Side-chain changes in a minibinder for a Rickettsia DUF721 protein

The target is a DUF721 domain-containing protein from Rickettsia. Its binding site spans helices near the N-terminus, neighboring strands and the loops around them.

The target sequence, which may be one domain of the protein: MKLIKEDIDKIVRRVFAKQHPLLPAIMINWTKIVGFNFSNKALPLKITTYTYKKQKINTLFIQAEDNTIAAELPYYQDIILERIKIYLGFAAIHKMNVTFYKEKSKIG

The starting design, a 92-residue minibinder with three helices: HSPLAIGEAYIMAPELKKYKLGELKKEIRDVKKLLDEAMALVKKAARAGASKEDMMEFETFERIVRYRFETLEAYLDMREEFAAATGVNDDN

Modelled complex:
């Protein structure tokens, strides 16, 4: 199991660190951050940064699988942001943006 | 492409516009190789009798990598389809 964990960490780093340096740690710890109830129903997508009053504000974008999850997850924002702080070692993420993209396909 | 991947490609477009077409195709190939590795690791962990907690973590990881791959593919198709439909060559 330890060798598999190391290989997973390498894969996550290879895929996501180029996008944002904070993203791999969030992704590696995703189940612990959002809990078992959400970890396979929502995924981290990206982090955006903007500056407000000389402070960088990081927003974590989360894609929910459906509208129910997108409505529920924000109620847990304070806990999720605190857990991210624990696993990253500092208050790295200040806001969450939870989205749901619903696309209706024709019968086909 | 799945509806979810198409939606995420729209959301990711500001970040993905930075890639030149060749760079995007290379990234897709690189991520596909990593997805294949992740799938193999998940199978290996299952056969080794990994705990339920470990399996959930590994499957979440695989899903994250698969989703990234599918999103990149959807974006490439959207970009190429737009270029073909409009005649606009958007390499930047």
């Amino acid at each position: 199991m330890k060798l598999i964990k190391e290989d997973i960490d390498k894969i996550v780093r290879r895929v996501f660190a180029k996008q944002h340096p904070l993203l791999p740690a969030i992704m590696i710890n995703w189940t612990k951050i959002v809990g078992f109830n959400f970890s396979n129903k929502a995924l981290p997508l990206k982090i955006t940064t903007y500056t407000y009053k000389k402070q960088k504000i990081n927003t974590l974008f989360i894609q929910a699988e459906d509208n129910t999850i997108a409505a529920e997850l924000p109620y847990y924002q304070d806990i999720i942001l605190e857990r991210i702080k624990i696993y990253l070692g500092f208050a790295a993420i200040h806001k969450m943006n939870v989205t749901f993209y619903k696309e209706k396909s024709k019968i086909g | 492409h799945s509806p979810l991947a198409i939606g995420e490609a729209y959301i990711m477009a500001p970040e993905l516009k930075k890639y030149k077409l060749g760079e995007l195709k290379k990234e897709i190939r690189d991520v596909k190789k990593l997805l294949d590795e992740a799938m193999a690791l998940v199978k290996k962990a299952a056969r080794a009798g990994a705990s339920k907690e470990d399996m959930m973590e590994f499957e979440t990881f695989e899903r994250i990598v698969r989703y990234r791959f599918e999103t990149l593919e959807a974006y490439l198709d959207m970009r190429e389809e737009f270029a073909a439909a409009t005649g606009v060559n958007d390499d930047n």

Every structure and binding effect described here is computed, and nothing has been measured. Each mutant is made from the best design so far, the incumbent, and compared with it. Mutations are always in the binder.

As a result of I64E, predicted affinity drops sharply. In the starting design, I64 on helix 3 rests against the target's F16, M27 and L43. The mutant has no reliably modelled position on the target, probably because a charged glutamate is costly to bury among these oily side chains.

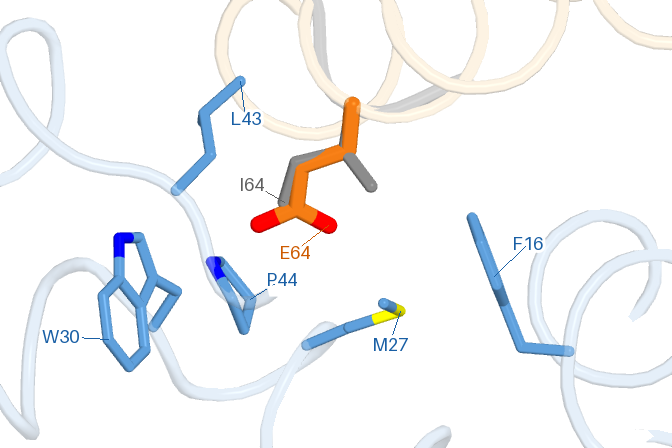
I64E laid onto the earlier pose, with the old side chain gray, the new one orange and target residues F16, M27, W30, L43 and P44 blue. Here and below, any dashes link polar atoms that lie close in one sampled model; the text follows the consensus of the predictions, so the two can differ.

If we introduce I64Y and R68F together, we see much looser predicted binding. Before the change, R68 on helix 3 touches target V15 and F16 and hydrogen-bonds to Q19. Afterward the model cannot place the binder with confidence. Tyrosine may be too bulky at 64, and phenylalanine cannot make that hydrogen bond, but the two effects cannot be separated.

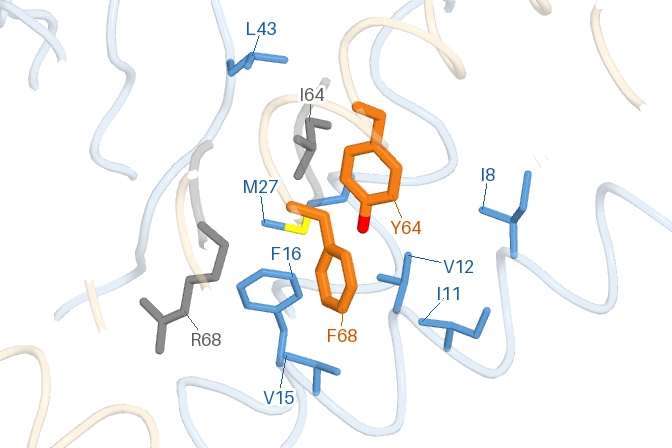
I64Y and R68F with target residues including V15, F16, M27 and L43.

The predicted effect of V31I on affinity is detrimental. V31 on helix 2 only grazes target V15, while the larger isoleucine sits firmly against it. That added contact does not explain the loss. The starting design remains the incumbent.

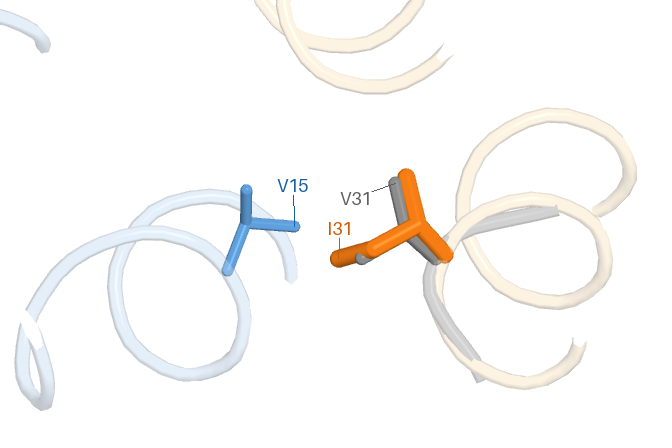
V31I beside target V15.

Per the model, R68Y probably enhances recognition of the target, and this mutant becomes the incumbent. Tyrosine keeps arginine's contacts with target V15 and F16 and its hydrogen bond to Q19, and also leans against Q19. A ring with a polar tip plausibly suits this boundary between oily and polar surface. Farther away, binder P3, L4 and I6 pick up contacts with K102, F100 and E103, respectively, in the target's C-terminal tail.

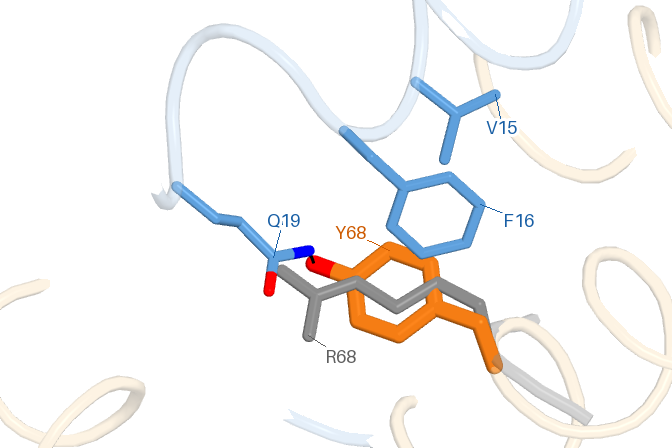
R68Y with target V15, F16 and Q19.

If L41N is introduced into the binder, binding is predicted to weaken greatly. L41 on helix 2 lies against D7 and I8 of the target's first helix, whereas the mutant yields no dependable complex. The smaller, polar asparagine likely fails to replace leucine's hydrophobic packing, and leucine stays.

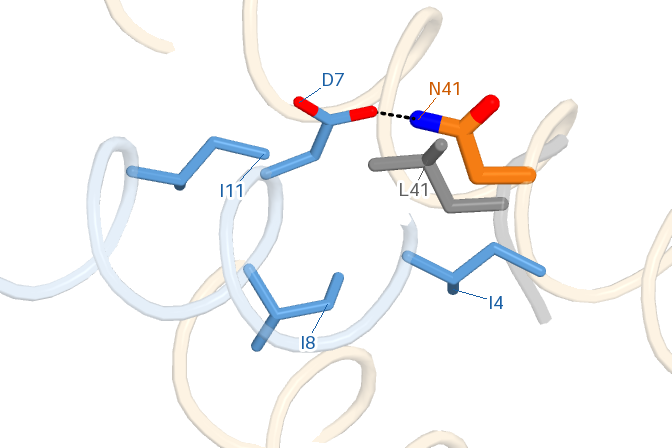
L41N with target I4, D7, I8 and I11.

As a result of F61K, predicted affinity rises sharply. In the incumbent, this helix 3 phenylalanine touches target I8, M27 and I28. Lysine lies along I8, V12 and I28, forms a salt bridge with D9 and hydrogen-bonds to the backbone of I28. Its carbon chain seems to preserve the packing while its amine finds polar partners, apparently outweighing the like charge of target K5 nearby. Binder A38 and E57 also gain contacts with target I11 and T31, although the tail contacts dwindle to binder P3 against target E103. F61K joins R68Y in the incumbent.

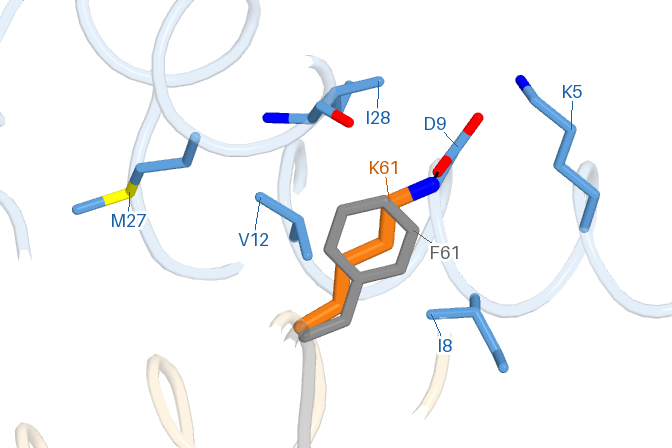
F61K with target K5, I8, D9, V12, M27 and I28.

If we introduce Y67R and F82E, both on helix 3, we see tighter predicted binding, and both are carried forward. Arginine at 67 rests on target L43 as tyrosine does, and neither residue at 82 makes lasting contact with the target. Binder P3, L4 and I6 return to target K102, F100 and E103. The local contacts do not explain the gain, and neither mutation can claim it alone.

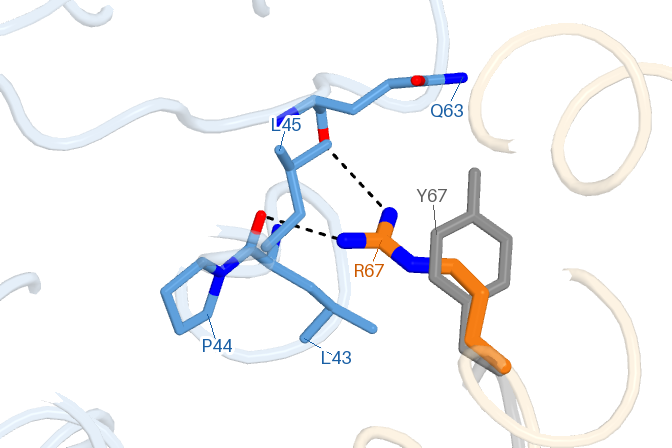
Y67R with target L43, P44, L45 and Q63.

No real effect on affinity is expected from G7S with Y10R, so the incumbent stands. On helix 1, serine at 7 settles against target Y101, which glycine hardly reaches, while arginine at 10 gives up tyrosine's contact with that same ring. Binder P3 also moves to Y101, and the contacts with target F100, K102 and E103 disappear. The gains and losses may cancel.

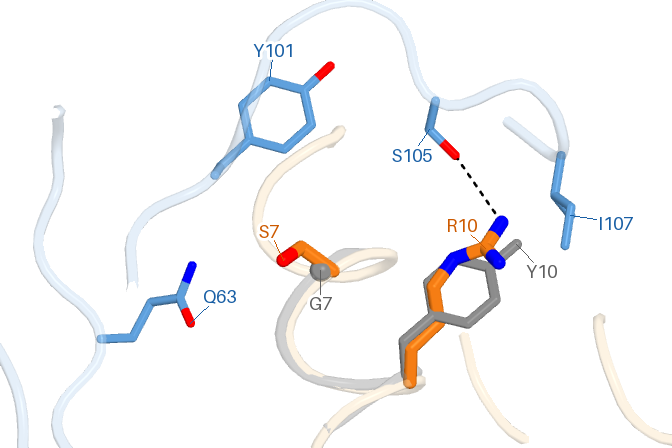
G7S and Y10R with target Q63, Y101, S105 and I107.

Per the model, R63N probably leaves recognition of the target intact. Arginine at this helix 3 position touches target L43, while asparagine hydrogen-bonds to target N40 instead. It looks like an even trade, and the mutation is not kept.

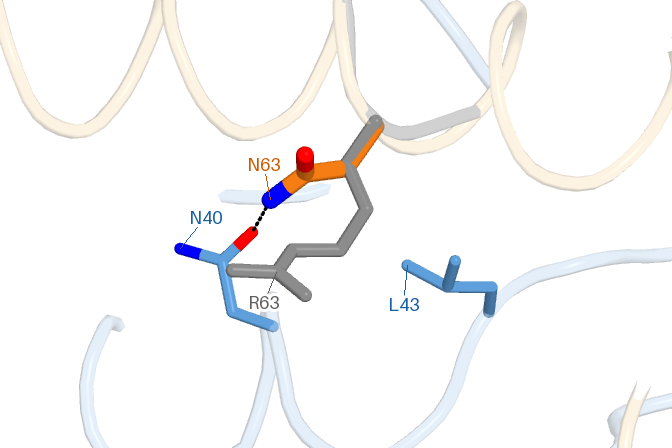
R63N with target N40 and L43.

If G7L and A50Y are introduced, predicted binding stays about the same, and neither is adopted. Leucine at 7 makes fuller contact with target Y101 than glycine does. In the binder's loop between helices 2 and 3, tyrosine at 50 reaches target I4, where alanine touches M1. Binder P3 again shifts to Y101 as the other tail contacts lapse. The added bulk brings no evident net benefit.

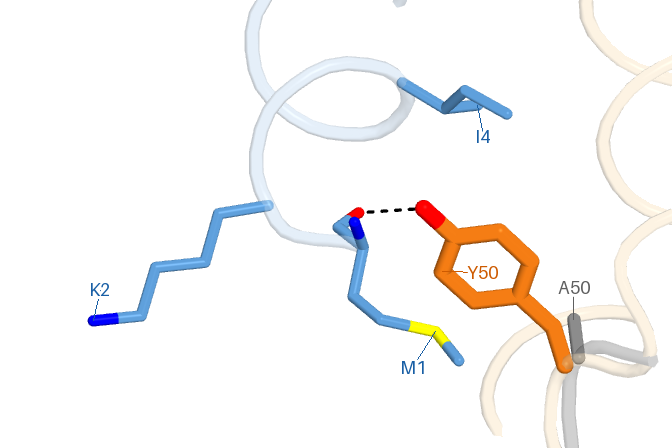
A50Y with target M1, K2 and I4.

With K44Y, predicted affinity holds. Both lysine and tyrosine at this helix 2 position lie against target I4, suggesting that a carbon chain covers it about as well as a ring. The incumbent keeps its lysine.

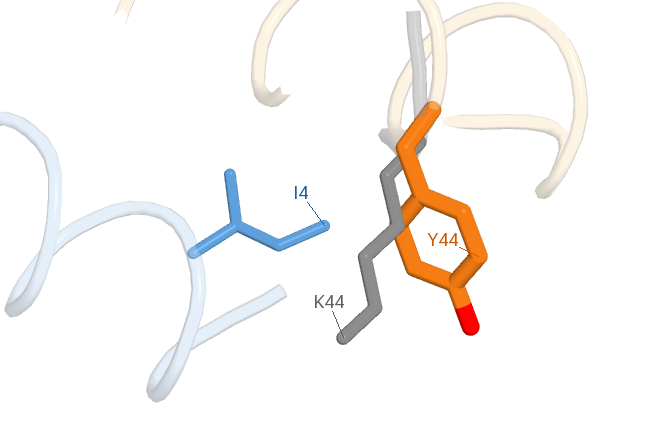
K44Y beside target I4.

If we introduce P3D, we see steady predicted binding, and the incumbent is unchanged. Near the start of helix 1, aspartate retains proline's contact with target K102 but sits close to the similarly charged E103. Binder T60 also loses touch with target S39. Water around the tail may soften the repulsion.

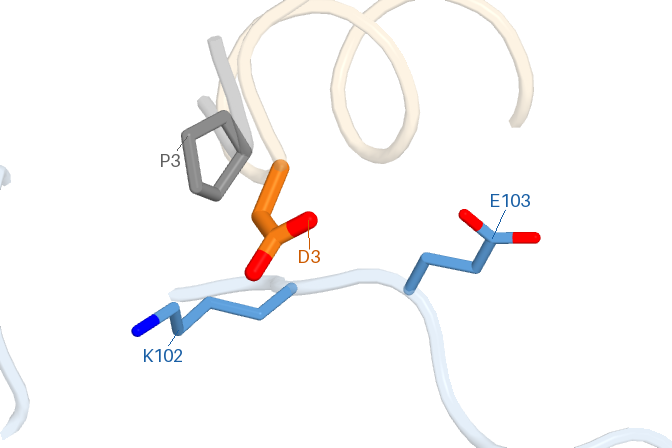
P3D with target K102 and E103.

The expected effect of L4A with Y68R on affinity is negligible, and neither is carried forward. On helix 1, leucine's packing against target Q63 and F100 gives way to a backbone hydrogen bond with Q63, and binder P3 and I6 lose their tail contacts. Arginine at 68 keeps target V15, F16 and the hydrogen bond to Q19, trading the packing on Q19 for a hydrogen bond to the backbone of L45. Since R68Y alone helps in the earlier design, a loss would be a fair guess. L4A or the intervening mutations may offset it, but this pair cannot tell us.

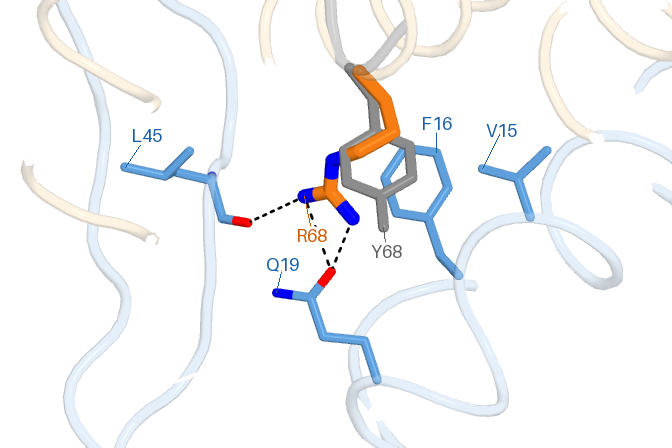
Y68R with target V15, F16, Q19 and L45.

Per the model, I11M with K17R probably leaves recognition as it is, so the incumbent stays. Both sit on helix 1. Methionine keeps isoleucine's contact with target L45 and its backbone hydrogen bond to K46, and extends to the target's F61 and Y101. Meanwhile binder Y10 loses Y101, so one contact may simply replace another. Position 17 has no consistent target partner in either form.

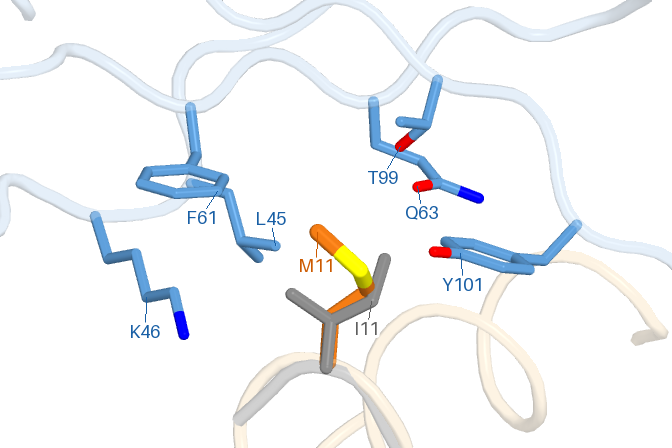
I11M with target L45, K46, F61, Q63, T99 and Y101.

If I64L is introduced into the binder, binding is expected to stay about level, and isoleucine is retained. Both side chains meet target F16, M27, L43 and P44. Nearby, binder V65 gains target V15, while binder T60 and R63 lose target S39 and L43. Unlike glutamate or tyrosine, leucine matches isoleucine in size and oiliness, which is probably what this patch needs.

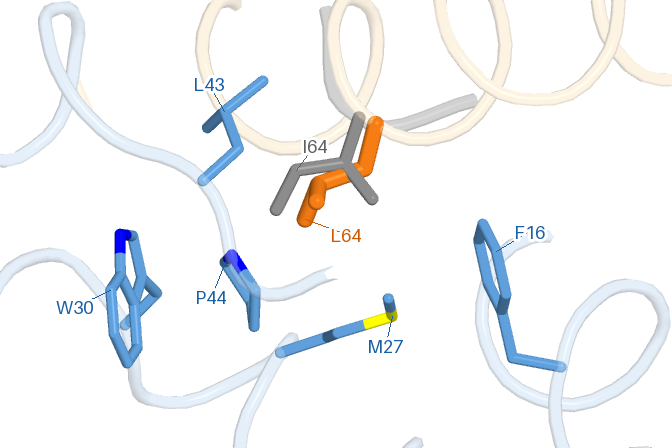
I64L with target F16, M27, W30, L43 and P44.

After R67K, predicted affinity holds, and the incumbent keeps arginine. Lysine rests on target L43 in the same way, so either long, positive side chain seems to serve. Binder I64 gains target W30, while the tail contacts of P3, L4 and I6 drop away.

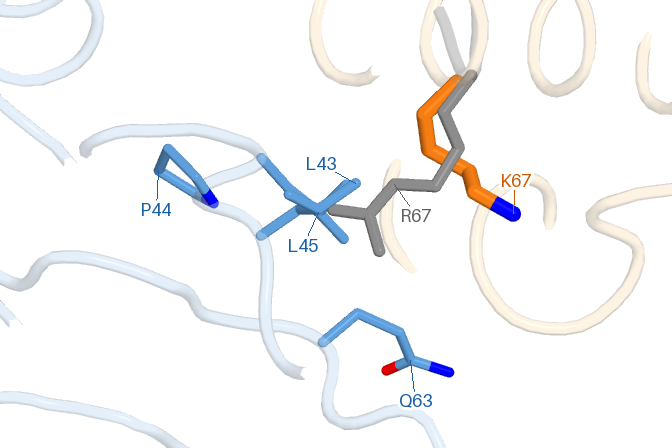
R67K with target L43, P44, L45 and Q63.

If we introduce V65I, we see essentially unchanged predicted binding, and valine stays. Either residue at this helix 3 position only brushes target I11, V12, V15 and F16. One extra carbon appears too little to engage them.

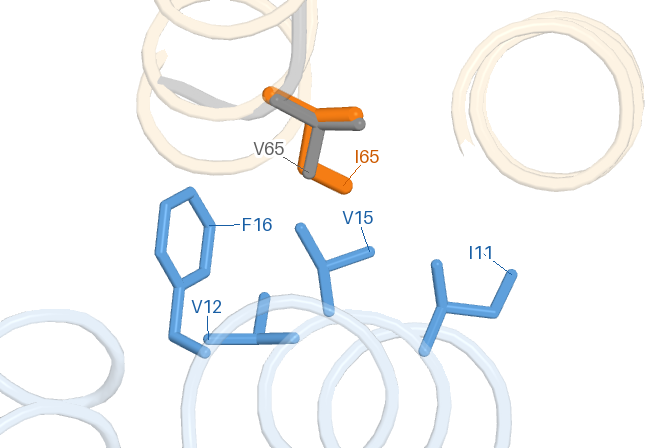
V65I with target I11, V12, V15 and F16.

The best design in the series is the mutant carrying F61K, Y67R, R68Y and F82E, which is predicted to bind far better than the start.

Its sequence: HSPLAIGEAYIMAPELKKYKLGELKKEIRDVKKLLDEAMALVKKAARAGASKEDMMEFETKERIVRRYFETLEAYLDMREEEAAATGVNDDN

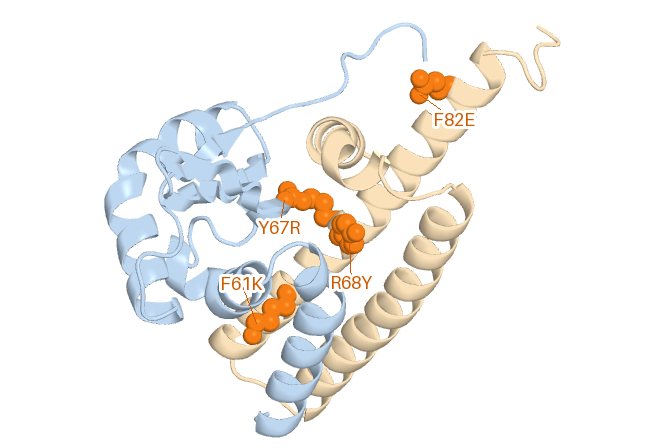
The whole final complex, with the target pale blue, the binder pale orange and the side chains that differ from the start as orange spheres.

The predictions favor a binder anchored by helices 2 and 3. They prefer a medium-sized aliphatic residue, isoleucine or leucine, at binder position 64 against target F16, M27 and L43, and leucine at 41 against target D7 and I8. At 61 they strongly favor lysine over phenylalanine, probably because it can cross hydrophobic surface and pair with target D9. At 68 they favor a side chain that covers target V15 and F16 while hydrogen-bonding to Q19, with tyrosine ahead of arginine when changed alone. Arginine at 67 and glutamate at 82 are favored as a pair, and lysine does about as well at 67.

Helix 1 lies along target L45, K46 and Q63 and tolerates the mutations tried, with tail contacts that come and go without tracking predicted affinity. Extra bulk at binder positions 7, 44, 50 and 65 shows no advantage. What the predictions argue against is glutamate at 64, asparagine at 41, tyrosine at 64 combined with phenylalanine at 68, and enlarging valine to isoleucine at 31.